# Fitting a helical minibinder to a SpaA-like domain

The site on this SpaA-like prealbumin fold domain-containing protein from Eubacteriales posed a mixed chemical problem. Its strands and loops placed aliphatic and aromatic side chains among charges of both signs, so a binder had to cover greasy surface without leaving charged groups short of water or partners.

Target sequence: MNNEKRDNRNKAGKLGKIIVNVFMESKNGSKMEGIKINLYRINGVSPQLEISKLTDKNGVVIFDNLSPGNYRVIEIIDKEIYEKPIYKSWNEVNISNYLKETVIDIINRKKRS

Starting minibinder, 94 residues: MKSRKEKILEVIEEAAELFDSIPGFPKDVVEYYKLVFDEIGDDKELQRKEIRQYRRSLDAAEKRIESIEGDPSYLKKLLKEARERVEELEKLVS

Structure prediction before any mutation:
């Protein structure tokens, strides 16, 4: 936008955040480090990978500085070892002027063999 | 006998040529939908919701095809085929 008097503060001042916590077996279980989490933007257009991160030693990924829009969080995990993940609050998030921060808890369970 | 999930994944895979052939279009579309439909399994309501999202991806592809330089005829043919397959999926989950 080149109305020269409009500045980027309107876009940057209300940025959102998605916090992802990854656990083994239950929310009281071990935190899972090194788990790949993909963040996709899906707001009314074809989905596009926004960013991919690994969980830290506390089992956490933070996606910050997110513009308003619809997002989806997808955990990438070895399906030979783990059952499909459980998303406690679903894995779709709308970031808006009302909802700037969301927490998603993911629970993984090993397959029995 | 194929489950609904298996039929859906087949349709998504068939669209790979379309999405891979559109200049400047996001490259992860087919893989994204394969991950999502695999995760939701045979939950019919979630399948319905995500098929609607997939149709919106075809709408976005159409807009991109309309803006490319060169002859879009082959891409439009692939798009038409993909839309027909989505209609079959919509009936499957109706």
């Amino acid at each position: 936008m080149n109305n020269e008097k409009r500045d980027n503060r309107n876009k940057a001042g209300k940025l959102g955040k998605i916090i992802v916590n990854v656990f083994m077996e239950s929310k009281n279980g071990s935190k899972m480090e090194g788990i790949k989490i993909n963040l996709y933007r899906i707001n009314g257009v074809s989905p596009q990978l926004e960013i991919s991160k690994l969980t830290d030693k506390n089992g956490v990924v933070i996606f910050d500085n997110l513009s308003p829009g619809n997002y989806r969080v997808i955990e990438i995990i070895d399906k030979e070892i783990y059952e499909k993940p459980i998303y406690k609050s679903w894995n779709e998030v709308n970031i808006s002027n009302y909802l700037k921060e969301t927490v998603i808890d993911i629970i993984n369970r090993k397959k029995r063999s | 006998m194929k489950s609904r999930k298996e039929k859906i994944l087949e349709v998504i895979e068939e669209a790979a040529e379309l999405f891979d052939s559109i200049p400047g279009f996001p490259k992860d579309v087919v893989e994204y939908y394969k991950l999502v439909f695999d995760e939701i399994g045979d939950d019919k309501e979630l399948q319905r919701k995500e098929i609607r999202q997939y149709r919106r991806s075809l709408d976005a592809a159409e807009k991109r095809i309309e803006s490319i330089e060169g002859d879009p005829s082959y891409l439009k043919k692939l798009l038409k085929e993909a839309r027909e397959r989505v209609e079959e999926l919509e009936k499957l989950v109706s």

All structures and binding outcomes here were computed rather than measured. Each variant was made from, and compared with, the best design so far, called the reference. Residues belong to the binder unless identified as the target's.

## V29A/E39W/S94E

The predicted affinity of V29A/E39W/S94E came out ahead of the starting design's. On helix 2, E39 had contacted target K84 and Y87. W39 spread across target K84, P85, Y87, W90 and N91, hydrogen-bonding to the backbone of that proline. A29 settled against target P47, while E94 made no lasting contact.

The broad indole was the likeliest source of the gain, although this variant could not separate the mutations. All three were carried forward.

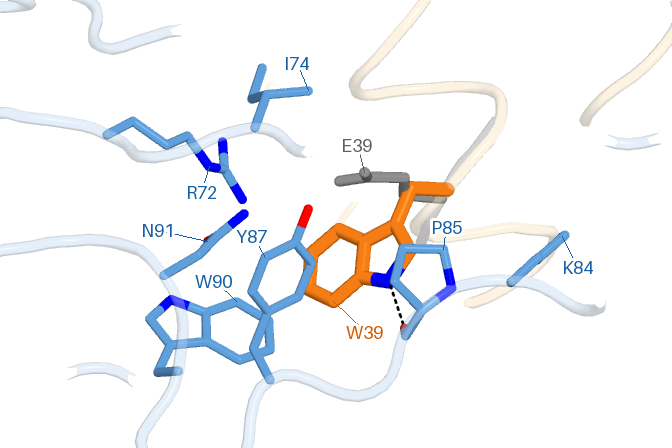
E39W beside target K84, P85, Y87 and W90, with the old side chain gray, the new one orange and target residues blue. Dashes in these pictures mark polar contacts in a single prediction; the discussion ignores those that don't recur across predictions.

## Y32E

With Y32E, predicted binding suffered badly. Y32, on helix 2, had lain against target Y40, I42, P47, R72 and I74 and hydrogen-bonded to the arginine. With glutamate there, the binder could not be placed reliably. A carboxylate might pair with arginine, but presumably could not replace the ring over so much nonpolar surface.

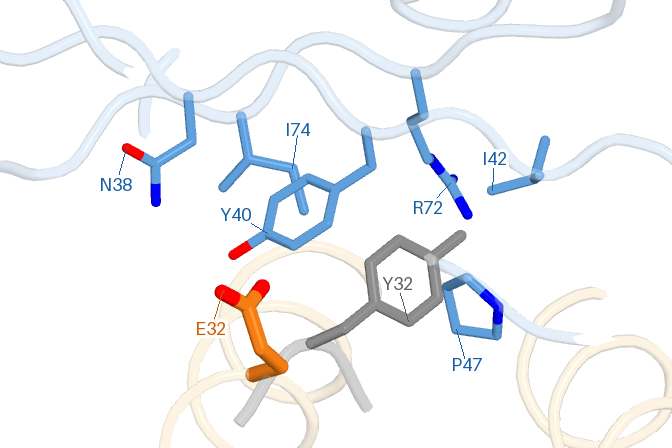
Y32E laid onto the earlier pose, among target Y40, I42, P47, R72 and I74.

## Q53R

The computed consequence of Q53R was a gain in binding. This helix 3 position exchanged a hydrogen bond to the backbone of target V45 for a salt bridge with target E92. The new pairing apparently outweighed the nearby positive charge of target R72, and the variant became the reference.

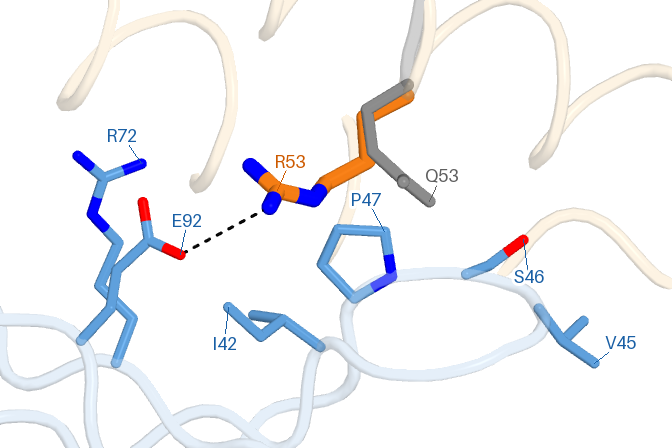
Q53R near target V45, R72 and E92.

## L35F/V36F/R64S

All told, L35F/V36F/R64S was predicted to bind far more weakly. On helix 2, L35 had covered target I74 and I76, whereas F35 met target I76 and K79. F36 kept valine's contact with target R72 and added target I74 and W90. Position 64 stayed off the interface. The contacts did not readily explain the loss, though two adjacent rings may have disturbed the seating of the helix.

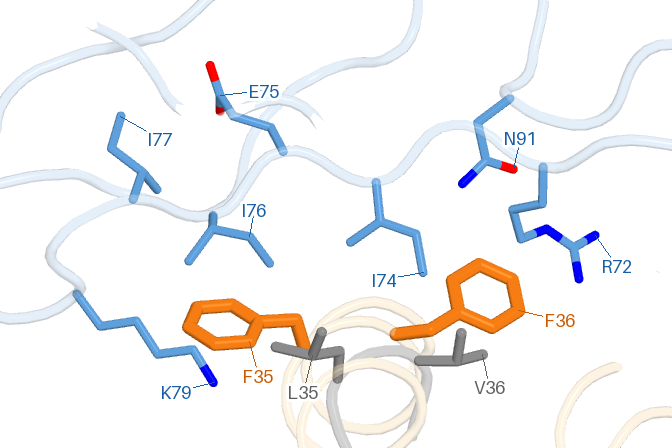
L35F and V36F beside target R72, I74, I76 and K79.

## P26S/E50K/S57I

If tested, P26S/E50K/S57I was expected to fall far behind the reference. In the loop, serine only grazed target S46, where proline had rested. On helix 3, position 57 shifted from target S46 to target V45, and K50 replaced a salt bridge to target R72 with a like charge. Repulsion was a plausible contributor, entangled here with the other changes.

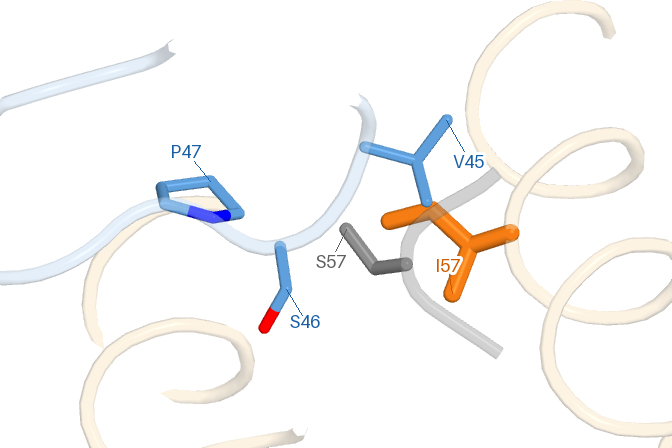
S57I near target V45, S46 and P47.

## K49Q

Upon K49Q, the modelled complex formed about as readily as before. K49, on helix 3, had made a salt bridge with target E92, and glutamine found no steady partner. Perhaps the bridge was dispensable because R53 already engaged that carboxylate. The reference kept its lysine.

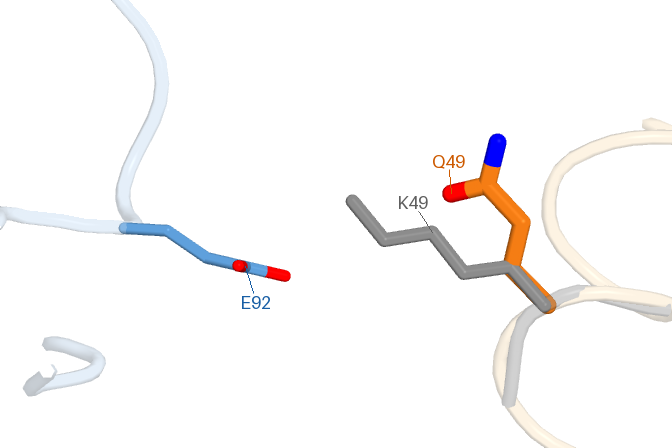
K49Q beside target E92.

## E50Q/R53N/R64W

Set against the reference, the predicted affinity of E50Q/R53N/R64W came out far behind. Q50 made a hydrogen bond to target R72 in place of the salt bridge, N53 lost contact with target E92, and W64 found nothing to hold. Removing both ion pairs from helix 3 probably mattered, though neither loss was isolated.

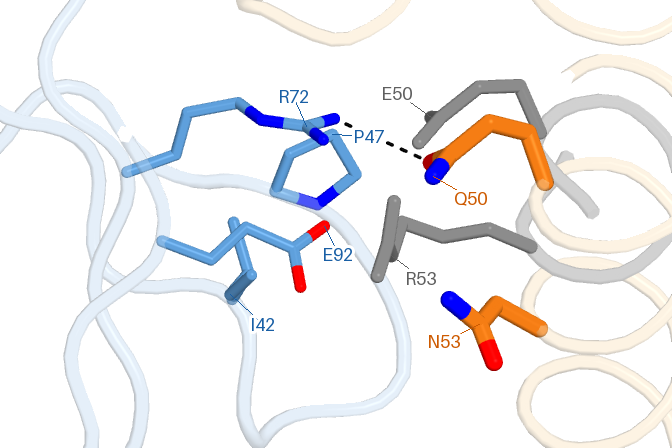
R53N and E50Q near target R72 and E92.

## D28F

In the case of D28F, modelled binding suffered severely. The loop aspartate had touched target L49, and phenylalanine kept that contact while adding target Q48. These contacts did not explain the result, but covering more of the target was evidently no guarantee of a better prediction.

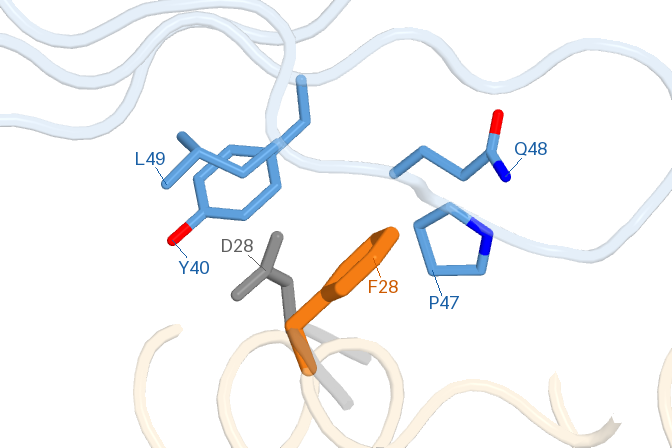
D28F beside target Q48 and L49.

## A29W/Y32H/E50Y

For A29W/Y32H/E50Y, the predicted consequence was a large loss, with no dependable binding geometry. A29 had only brushed target P47, Y32 had covered the patch around target I42 and I74, and E50 had paired with target R72. Added bulk, a smaller and more polar ring, and a missing charge could each have contributed.

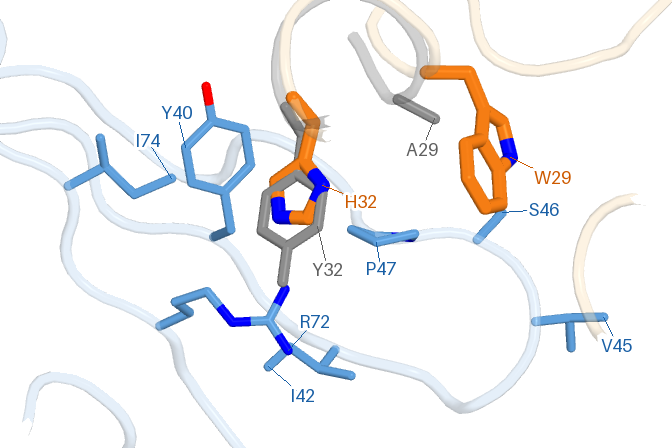
Y32H and A29W with target Y40, I42, P47, R72 and I74.

## D28Q/Y32A/R64S

Overall, D28Q/Y32A/R64S was computed to bind much more weakly, and no convincing complex emerged. D28 had rested on target L49, while R64 had had no stable partner. Cutting Y32 back to a methyl group was the obvious suspect, since it removed both the ring and its hydrogen bond, but the other mutations could not be cleared.

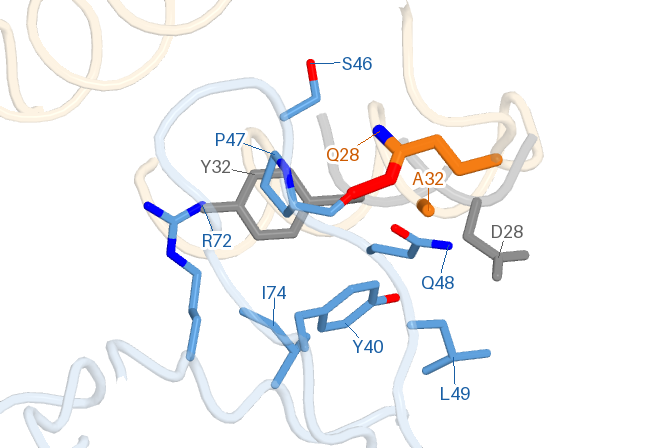
Y32A and D28Q with target Y40, P47, L49, R72 and I74.

## A61V

Put to a test, A61V was expected to come out ahead of the reference. Alanine at this helix 3 position had made no steady contact, and valine only skimmed target V45. Elsewhere, F19 gained target S46 and F25 gained target V45 and S46, while P26, S57 and A60 gave up packing on that same loop.

The benefit therefore looked indirect, as though the larger side chain had reseated the binder around the target loop. V61 was carried forward.

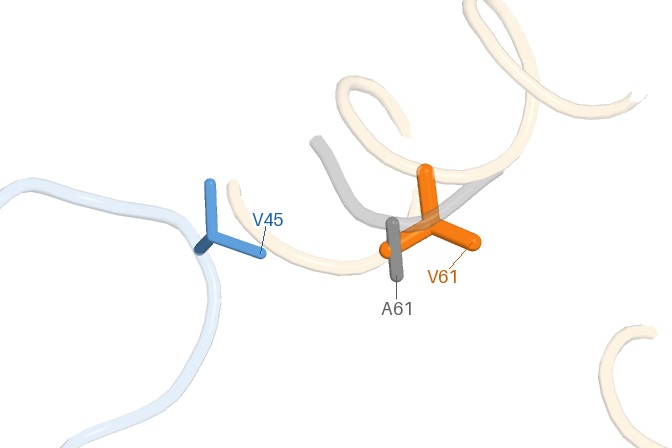
A61V near target V45, with the old binder laid onto the new pose.

## I40Y/R53Q/S57A

With I40Y/R53Q/S57A, the complex was predicted to form far less readily, and its arrangement was uncertain. The binder's I40, on helix 2, had scarcely reached target K84. R53 had bridged to target E92, and S57 had hydrogen-bonded to the backbone of target G44. Losing those polar side chains, accommodating a tyrosine, or both may have been responsible.

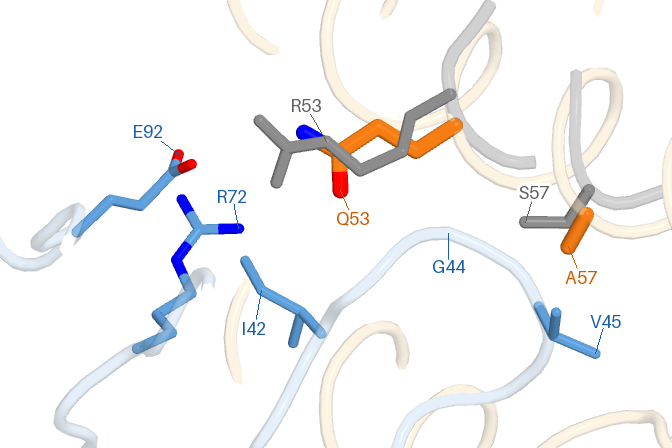
R53Q and S57A laid onto the earlier pose, near target G44, R72 and E92.

## F19T

The computed affinity of F19T came out behind that of the reference. F19, on helix 1, had leaned on target S46, and threonine lost the contact. F25 also left target V45 and S46, and P26 left target Q48, suggesting that the ring had helped to position the binder's loop.

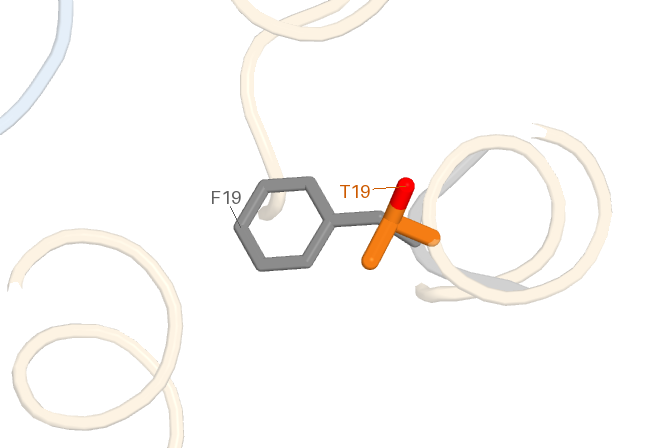
F19T with the old binder laid onto the new pose and no target residue close enough to draw.

## E50K

As for E50K alone, predicted binding suffered. Glutamate had paired with target R72 despite lying near the negative target E92. Lysine put a positive charge beside the arginine and gained no bridge in return, and V36 lost its contact with that arginine too. This supported the inference that position 50 served to complement target R72.

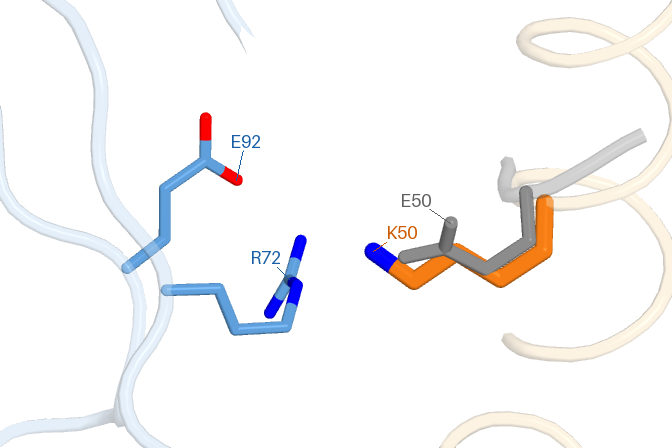
E50K beside target R72 and E92.

## E31K/V36F/R53E

The modelled result of E31K/V36F/R53E was a large loss of binding. On helix 2, K31 gave up glutamate's hydrogen bond to target Y40, while F36 lay against target R72 as valine had. E53 lost the bridge to target E92. K49 paired with that carboxylate instead, which apparently could not offset the combined changes.

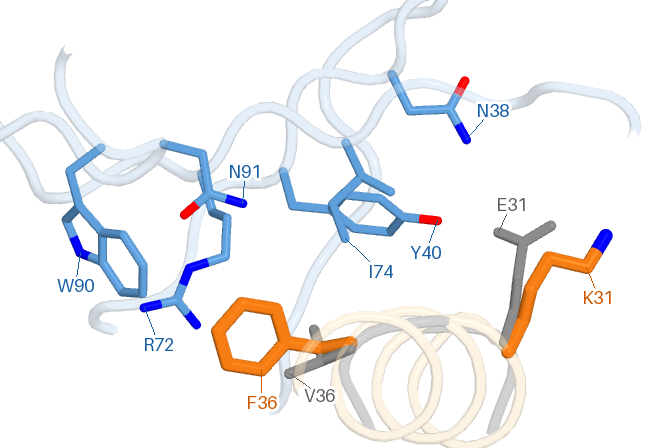
V36F and E31K near target N38, Y40, R72 and I74.

## Y33F

On balance, Y33F was predicted to bind about the same, and the reference kept tyrosine. Both rings sat against target P47 from helix 2, so the hydroxyl seemed to contribute little.

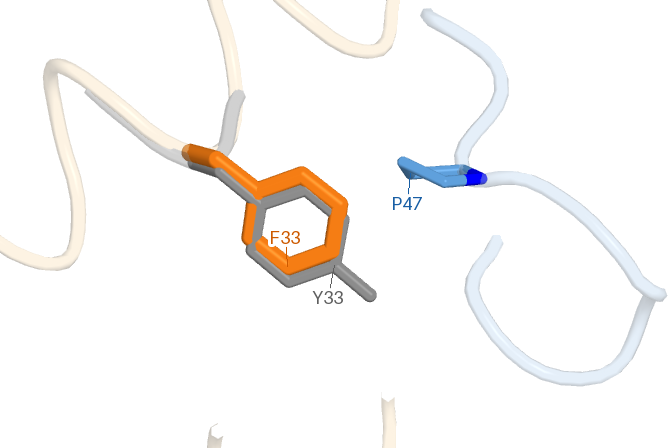
Y33F beside target P47.

## W39S

In an experiment, W39S was expected to trail the reference. Tryptophan had covered target K84, P85, Y87 and W90 and made hydrogen bonds to that loop, whereas serine hardly reached target K84. This single mutation supported the earlier inference that the indole's broad contact was useful.

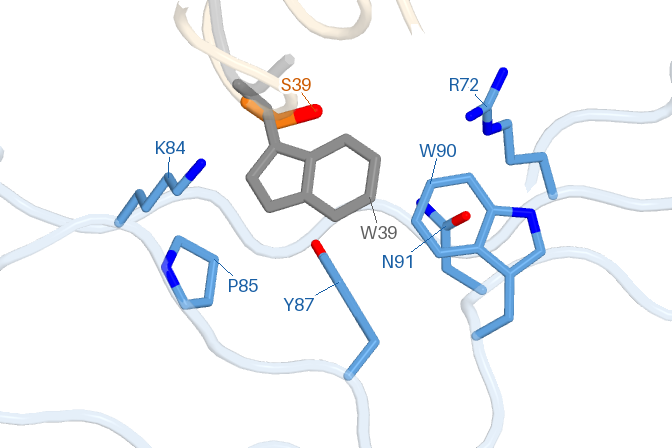
W39S beside target K84, P85, Y87 and W90.

## The design carrying V29A/E39W/Q53R/A61V/S94E

The best design was the reference established by A61V. It was predicted to bind far better than the start, with a confidently modelled interface.

Final sequence: MKSRKEKILEVIEEAAELFDSIPGFPKDAVEYYKLVFDWIGDDKELQRKEIRRYRRSLDAVEKRIESIEGDPSYLKKLLKEARERVEELEKLVE

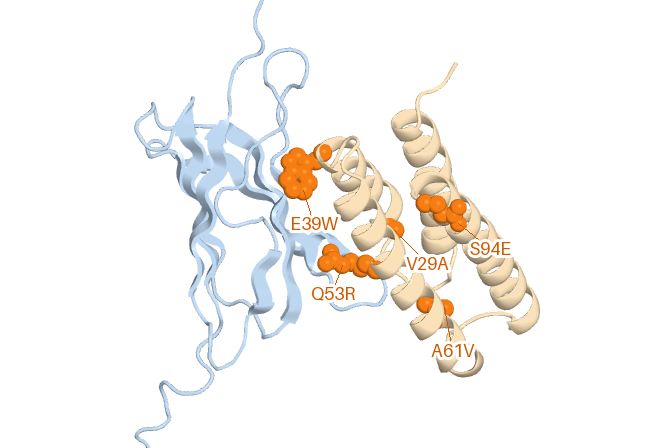
The whole final complex, with the target pale blue, the binder pale orange and side chains that differ from the start as orange spheres.

## What the target asked of a binder

The predictions favored two aromatic anchors on helix 2: tyrosine at 32, against target Y40, I42, P47, R72 and I74, and tryptophan at 39, across target K84, P85, Y87 and W90. On helix 3 they favored complementary charges, with E50 facing target R72 and R53 facing target E92. Around target V45 and S46, they preferred phenylalanine at 19 and valine at 61, probably in part for positioning F25. Position 33 accepted either tyrosine or phenylalanine, and position 49 tolerated glutamine with R53 present.

The single changes to avoid were glutamate at 32, phenylalanine at 28, lysine at 50, serine at 39 and threonine at 19. The predictions also leaned toward keeping positions 35 and 36 aliphatic, although rings there were only tried alongside other mutations.